Scientist: The surface this nanobody covers is a stretch of helix and neighboring strands on TusB, a sulfurtransferase complex subunit from Thalassotalea.

The target sequence is: MANLHIIRSSGFTHGKLQQCLATVIDDDAILLIDDGVYNLNHPELLKVIGSRPLFALEEHVIARGLTPSRSEVKYCDYNKFVALTLDADKVITWQ

The starting nanobody is: QVQLQESGGGLVQPGGSLRLSCAASGSTFNILLMGWYRQAPGKQRELVAAILYNGGTSYADSVKGRFTISRDNAKNTVYLQMNSLKPEDTAVYYCTALVYGQSAKYWGQGTQVTVSS

The predicted pose of the binder on its target:
Amino acid sequence: MANLHIIRSSGFTHGKLQQCLATVIDDDAILLIDDGVYNLNHPELLKVIGSRPLFALEEHVIARGLTPSRSEVKYCDYNKFVALTLDADKVITWQ
Amino acid sequence: QVQLQESGGGLVQPGGSLRLSCAASGSTFNILLMGWYRQAPGKQRELVAAILYNGGTSYADSVKGRFTISRDNAKNTVYLQMNSLKPEDTAVYYCTALVYGQSAKYWGQGTQVTVSS
């Protein structure tokens, strides 16, 4: 796996989603955790949904009242979250 | 910078128990996860267990039900309680940490665990 970008904040309240989207290259993956899961409804992410590996921590999605139903998103448990971070060449966090 | 110091390794008979500790020091405020890898002679490192900033845990299938990872947030220390140890658990155990805002993963020096009659 190339680089992993972890987004922890909502693009509705912070600029980190757009900064991350401008930074990703090649087959870099994106993982949404914490308030970053609100980006699943954000127009800027939806414009590019399906163009690269996109993950969301399912527990955080459900905890915020969202439904983990997007076929373009791989919803992760904690085991997958750990695997993604440890297998990536580098991990960049956006918070 | 973060430094990781493992302790608690040693020699134990099959069926026995050990508790490993890994203390993190330095710039430790933003640790995303801490965990344990192990490496037996001639083998690649494999993930054993990890614990996330929010308390979520992950275990390799080979250790589920026998090993427990926990964390003392006040001391930035993680523990690996290893029960029902088997000869195949013999390895050097390395602590690892990933810190928010940094691309690098941090590794300890390793502690030997030997399970033998």

How does it sit there?

Colleague: CDR2 and part of the framework lie against the helical face, while CDR3 reaches the strand near the target's C-terminus. Numbering is sequential along each chain, with no antibody scheme. All structures and binding effects here are computed, not measured. Each variant is compared with the parent sequence, the best design so far.

Scientist: What do the binder mutations Ser58→Lys in CDR2 and Leu98→Thr in CDR3 do?

Colleague: Predicted affinity is essentially unchanged, so the parent sequence stays. Lys58 keeps serine's hydrogen bond to target Asn79 and its packing against Asn79 and Val82. The shorter Thr98 still meets target Thr85 but no longer reaches Val91. Gains and losses elsewhere may offset each other.

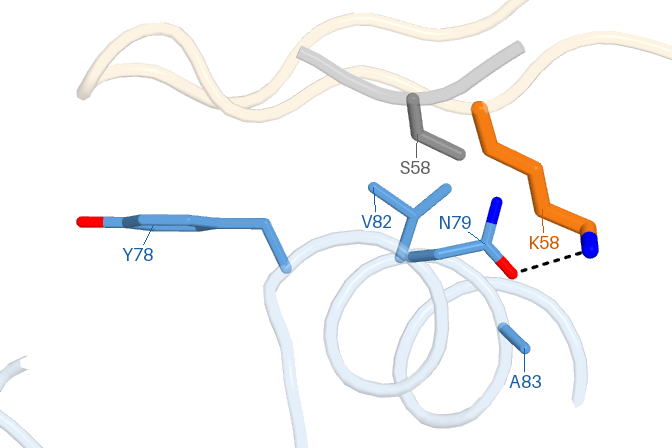
Ser58→Lys near target Asn79 and Val82, with the old side chain gray, the new one orange and target residues blue. In every panel, a dashed line is a polar contact in that particular model; only those that persist from model to model count as bonds in the text.

Scientist: And Ser58→Met alone?

Colleague: It is expected to hurt. Methionine lacks the hydroxyl with which serine can bond to target Asn79, but the variant has no reliable modelled placement, so the cause is uncertain.

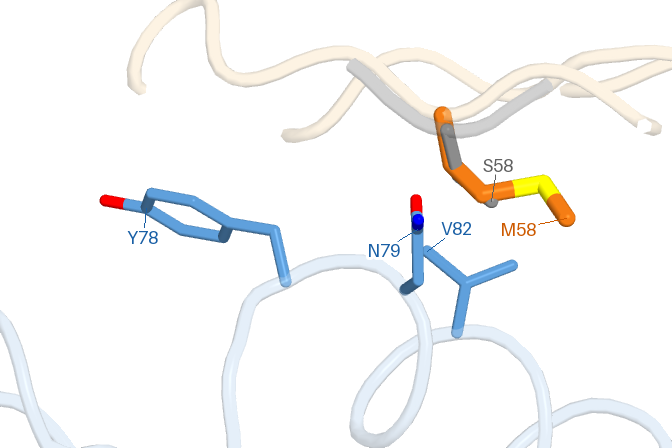
Ser58→Met beside target Tyr78, Asn79 and Val82.

Scientist: How about Leu32→Tyr in CDR1 with Ser58→His?

Colleague: Predicted affinity falls. Leu32 only grazes target Ile6 and Phe81, while Ser58 bonds to Asn79. Both replacements add rings, but the resulting complex is too uncertain to show whether either fits poorly.

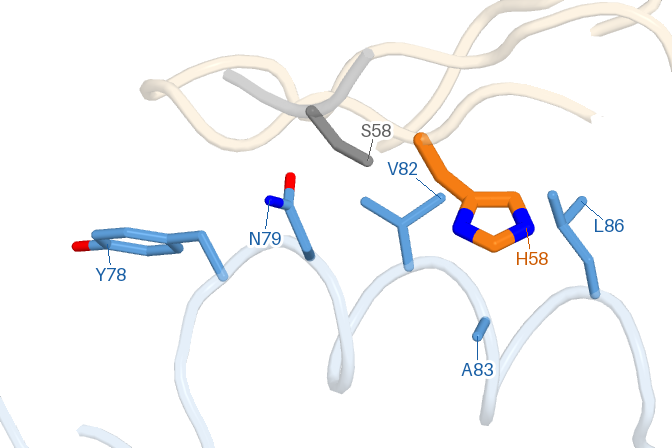
Ser58→His with target Tyr78, Asn79 and Val82.

Scientist: What happens with Tyr53→Ser in CDR2?

Colleague: That is a predicted loss. Tyr53 packs against target Ile33 and Asp34 and hydrogen-bonds to Asp34. The new arrangement is unclear, but serine's hydroxyl probably cannot stand in for one carried on a long aromatic side chain.

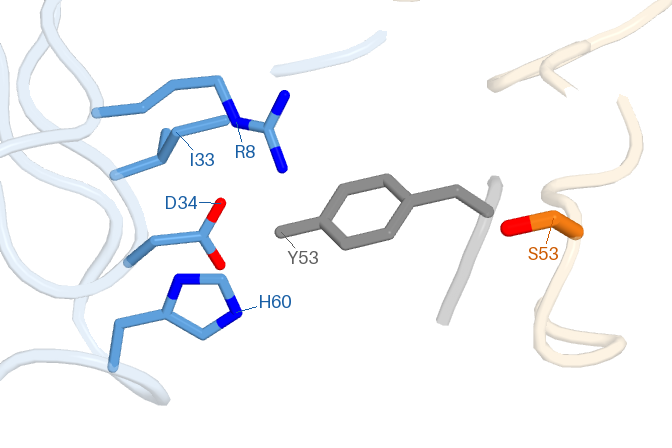
Tyr53→Ser near target Ile33 and Asp34.

Scientist: Suppose Leu52→Tyr accompanies Tyr53→Thr.

Colleague: Predicted affinity decreases, with no dependable structure to inspect. The pair alters Leu52's packing partner for target Tyr78 and Phe81 and removes the ring beside Ile33 and Asp34. Losing Tyr53 could be enough, so this says little about position 52.

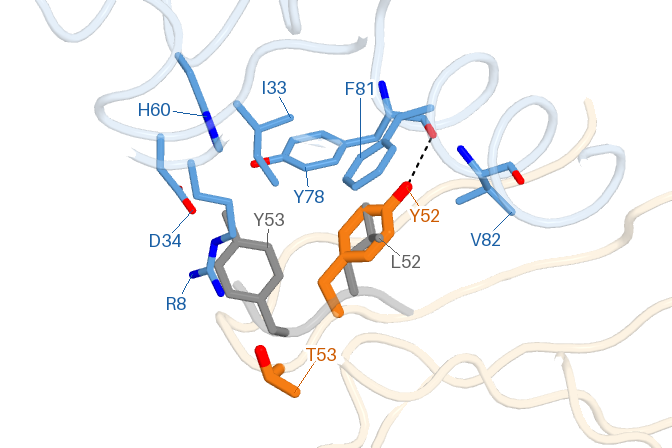
Leu52→Tyr and Tyr53→Thr with target Ile33, Asp34, Tyr78 and Phe81.

Scientist: And Tyr53→Lys?

Colleague: It is expected to hurt. Lysine could in principle pair with target Asp34, but no convincing binding arrangement emerges. Together with serine and threonine, it suggests that this spot needs tyrosine's combination of flat packing surface and hydrogen bonding.

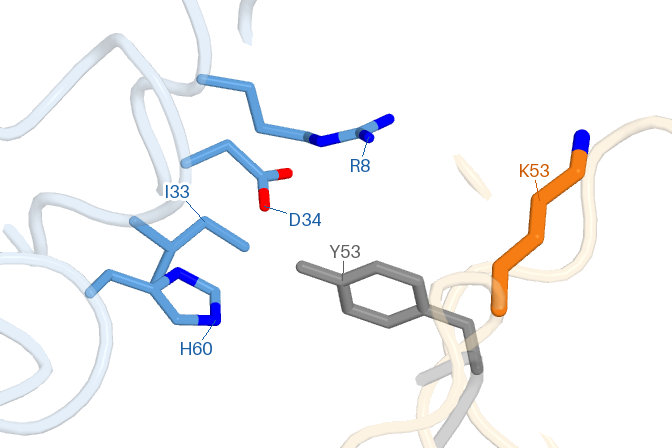
Tyr53→Lys beside target Arg8, Ile33 and Asp34.

Scientist: What does Ser103→Glu do in CDR3?

Colleague: Predicted affinity rises, and this becomes the parent sequence. Serine rests against target Lys90, whereas glutamate only brushes Val91. An acid near that lysine is plausibly favorable, though this model shows no salt bridge. Elsewhere, binder Asn30 bonds to target Gln95 and binder Leu32 meets Arg8 and Thr93, while binder Tyr100 leaves Arg8. The contacts give no single explanation.

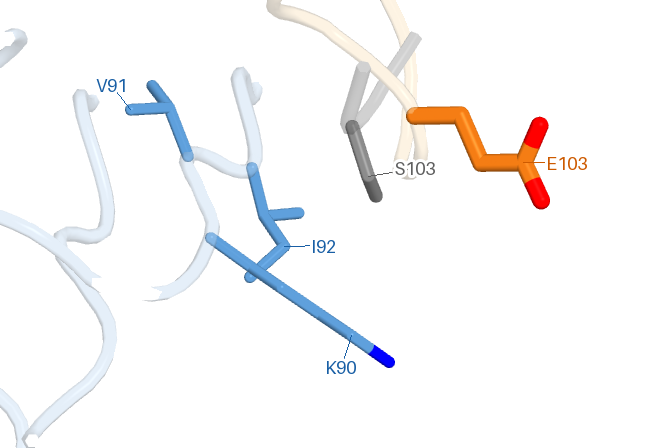
Ser103→Glu with target Lys90, Val91 and Ile92.

Scientist: What about Leu52→Ile with Gly101→Arg?

Colleague: The pair gives a predicted loss, and the binder's position becomes uncertain. Leu52 packs against target Tyr78 and Phe81, and Gly101 hydrogen-bonds through its backbone to target Thr93. Isoleucine's earlier branch could disturb the packing, or arginine could crowd the backbone pairing, but their effects cannot be separated.

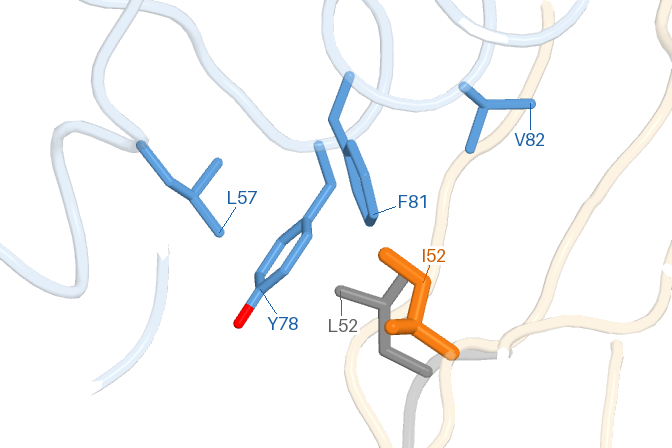
Leu52→Ile near target Tyr78, Phe81 and Val82.

Scientist: And Tyr100→Phe in CDR3?

Colleague: Predicted affinity increases greatly, making this the parent sequence. Tyrosine lies against target Thr93, Trp94 and Gln95, while phenylalanine packs against Arg8, Ile33 and Thr93. Without a hydroxyl that needs water or a bonding partner, the ring can probably settle against nonpolar Ile33. Binder Leu32, Leu33 and Leu52 also gain contacts with the target helix, although Asn30 and Leu32 give up their recent ones.

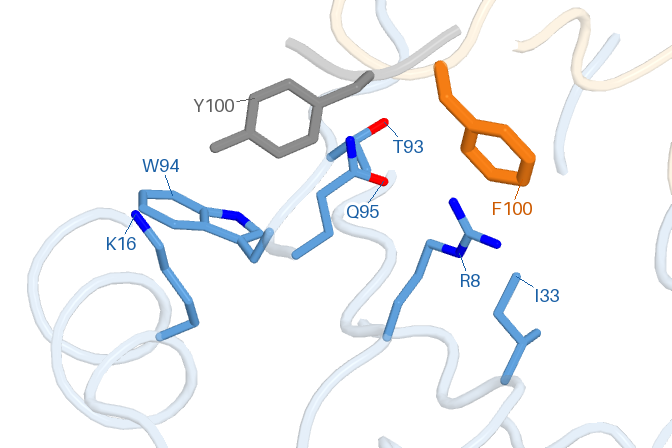
Tyr100→Phe with target Arg8, Ile33, Thr93, Trp94 and Gln95.

Scientist: How do Glu103→Pro and Lys105→Ser fare together?

Colleague: They bring a large predicted loss. In the current parent sequence, Glu103 does form a salt bridge with target Lys90, and Lys105 bonds to the backbone of target Leu86 and Ala88. Proline keeps only packing against Lys90, and serine makes no lasting contact. Two polar anchors disappear at once, so their shares are unknown.

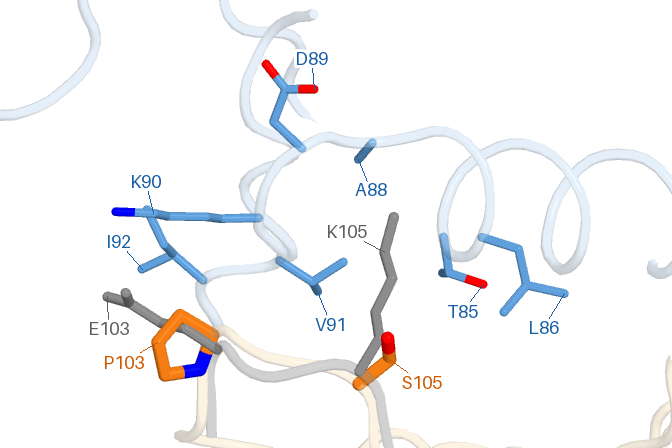
Glu103→Pro and Lys105→Ser near target Leu86, Ala88 and Lys90.

Scientist: What of Thr28→Val in CDR1 with Asn54→Asp in CDR2?

Colleague: The pair is expected to help, and both mutations are carried forward. Neither residue at position 28 steadily touches the target. Asp54 keeps asparagine's hydrogen bonds to target His60 and Tyr78 and its packing against Tyr78. A charged acceptor might strengthen those bonds, but the unchanged contacts cannot tell us which mutation matters.

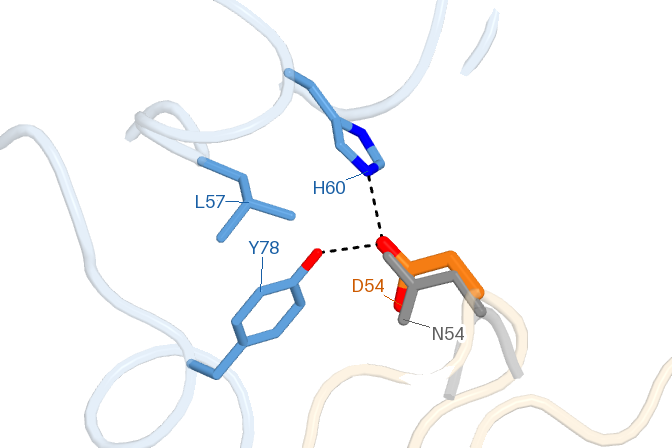
Asn54→Asp with target His60 and Tyr78.

Scientist: And Asn30→Arg in CDR1 with Leu98→Glu?

Colleague: Predicted affinity falls. Asn30 has no stable contact here, and arginine merely skims target Gln95. Leu98 packs against target Thr85 and Leu86, which glutamate hardly reaches, and binder Gly101 loses a bond to Thr93. A charge may suit that largely nonpolar patch poorly, though arginine could contribute too.

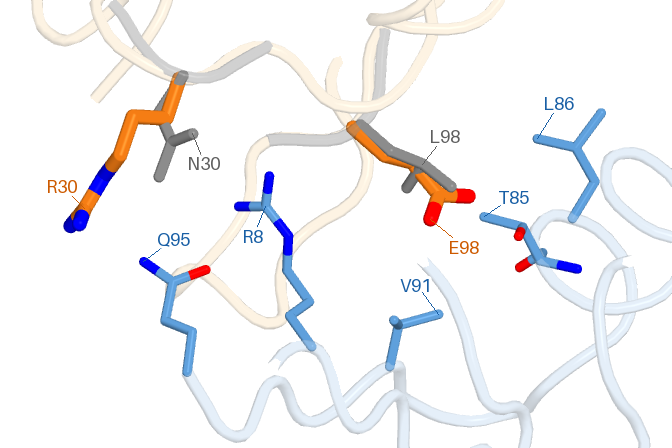
Leu98→Glu and Asn30→Arg near target Thr85, Leu86, Val91 and Gln95.

Scientist: What comes of Leu52→Phe with Ser58→Ala?

Colleague: They yield a predicted gain, and both enter the parent sequence. Phe52 meets target Tyr78, Phe81 and Val82 as leucine does, perhaps fitting the aromatic neighbors more fully. Ala58 gives up serine's hydrogen bond to target Asn79 and packs against Tyr78 and Asn79, while the backbone of binder Tyr59 now bonds to Asn79. The serine hydroxyl therefore seems dispensable here, but the credit belongs to the pair.

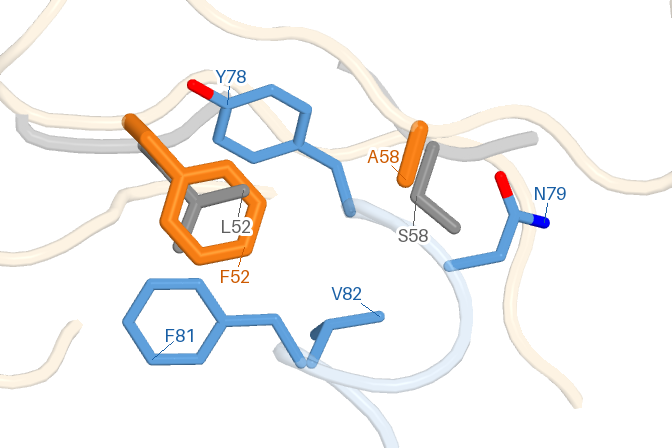
Leu52→Phe and Ser58→Ala with target Tyr78, Asn79, Phe81 and Val82.

Scientist: What does Phe100→Tyr do in this setting?

Colleague: Predicted affinity decreases sharply. The ring leaves target Arg8 and Ile33 and lies against Thr93 and Gln95. Binder Leu32 and Leu33 also lose packing against the helix. This mirrors the earlier swap and supports the inference that the hydroxyl keeps the ring from its preferred seat.

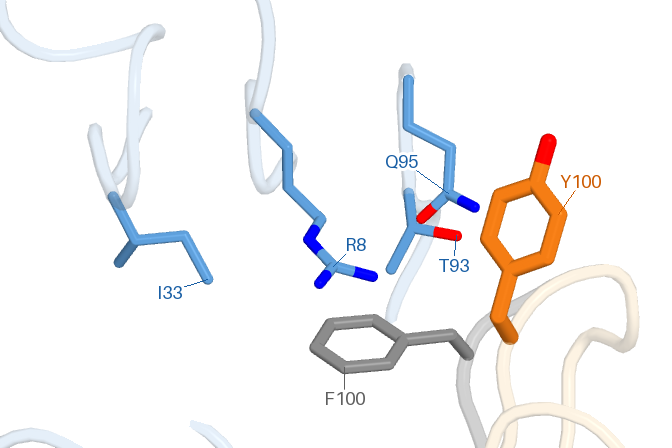
Phe100→Tyr among target Arg8, Ile33, Thr93 and Gln95.

Scientist: And Tyr59→Lys in CDR2?

Colleague: Predicted affinity holds about steady, and the parent sequence is retained. Both residues bond to target Asn79 through the backbone, which probably explains why the side chain matters little.

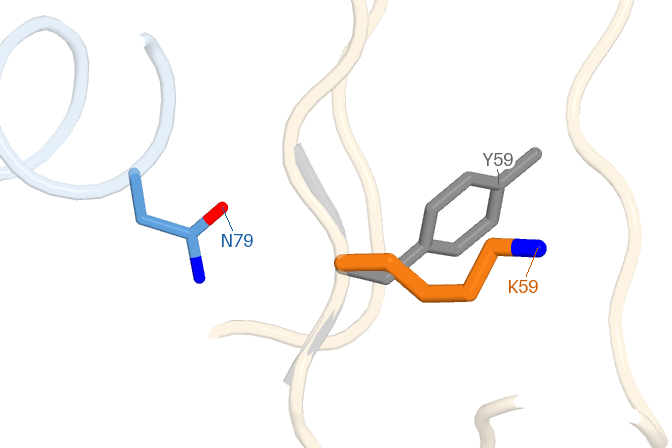
Tyr59→Lys next to target Asn79.

Scientist: How about Ala50→Met in CDR2 with Leu98→Ser?

Colleague: The combination is expected to hurt. Met50 packs against target Val82 as alanine does, but binder Leu33 and Leu47 lose their contacts with that valine. Ser98 replaces leucine's packing against target Thr85 and Val91 with only faint touches on Thr85 and Leu86. Crowding at 50, lost packing at 98, or both could be responsible.

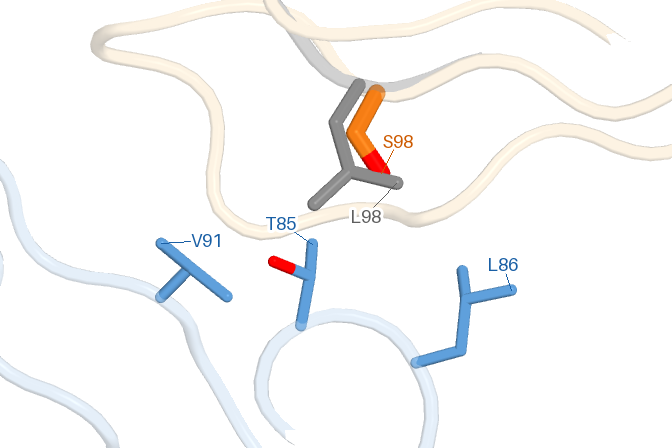
Leu98→Ser with target Thr85, Leu86 and Val91.

Scientist: What about Phe100→Asp?

Colleague: Predicted affinity falls. Aspartate forms a salt bridge with target Arg8 and a hydrogen bond to Thr93, but abandons Ile33, as does binder Tyr53. The new polar bonds apparently do not repay the lost nonpolar packing and the cost of taking a charge out of water.

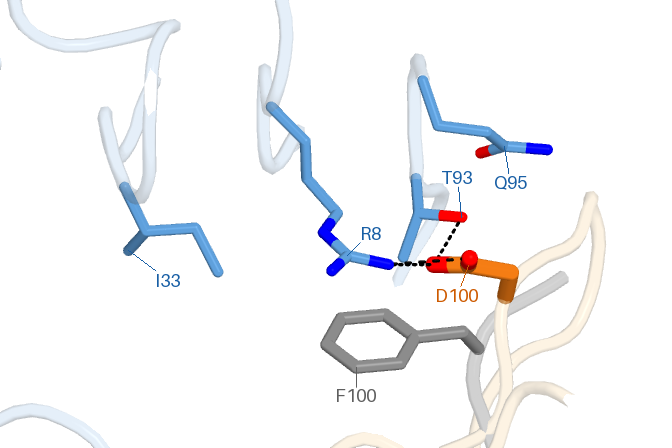
Phe100→Asp with target Arg8, Ile33, Thr93 and Gln95.

Scientist: Which design comes out best overall?

Colleague: The one carrying Thr28→Val, Leu52→Phe, Asn54→Asp, Ser58→Ala, Tyr100→Phe and Ser103→Glu. Its predicted affinity is far above the start, and its interface is modelled with confidence.

Its sequence is: QVQLQESGGGLVQPGGSLRLSCAASGSVFNILLMGWYRQAPGKQRELVAAIFYDGGTAYADSVKGRFTISRDNAKNTVYLQMNSLKPEDTAVYYCTALVFGQEAKYWGQGTQVTVSS

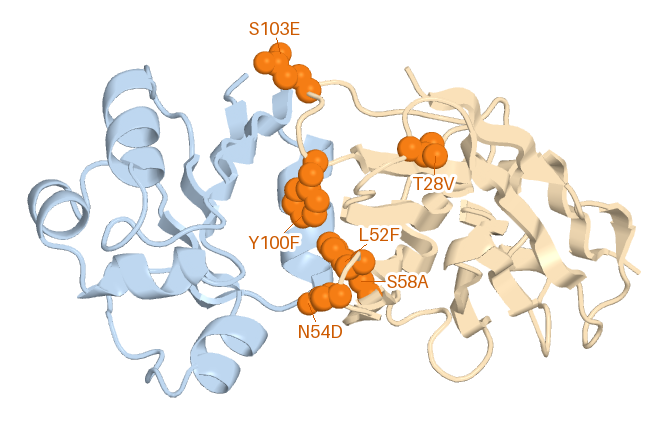
The whole final complex, with the target pale blue, the binder pale orange and side chains that differ from the start as orange spheres.

Scientist: So what does this target want from a binder?

Colleague: The predictions most clearly favor phenylalanine at binder position 100, against target Arg8, Ile33 and Thr93, and tyrosine at 53, against Ile33 and Asp34. Along the helix, they favor nonpolar cover: Phe52 on target Tyr78, Phe81 and Val82, small Ala50 and Ala58 nearby, and Leu98 on Thr85 and Val91, although those preferences rest on paired mutations. Binder Leu32, Leu33, Tyr37, Leu47 and Trp107 complete that cover.

Around it, they favor well-placed polar groups: binder Asp54 for target His60 and Tyr78, Glu103 for Lys90, Lys105 for the backbone around Leu86, and the backbones of residues 59 and 101 for Asn79 and Thr93. They argue against a hydroxyl or acid at 100, losing the ring at 53, methionine at 58, and removing the charges at 103 and 105 together. More tentatively, they disfavor serine or glutamate at 98.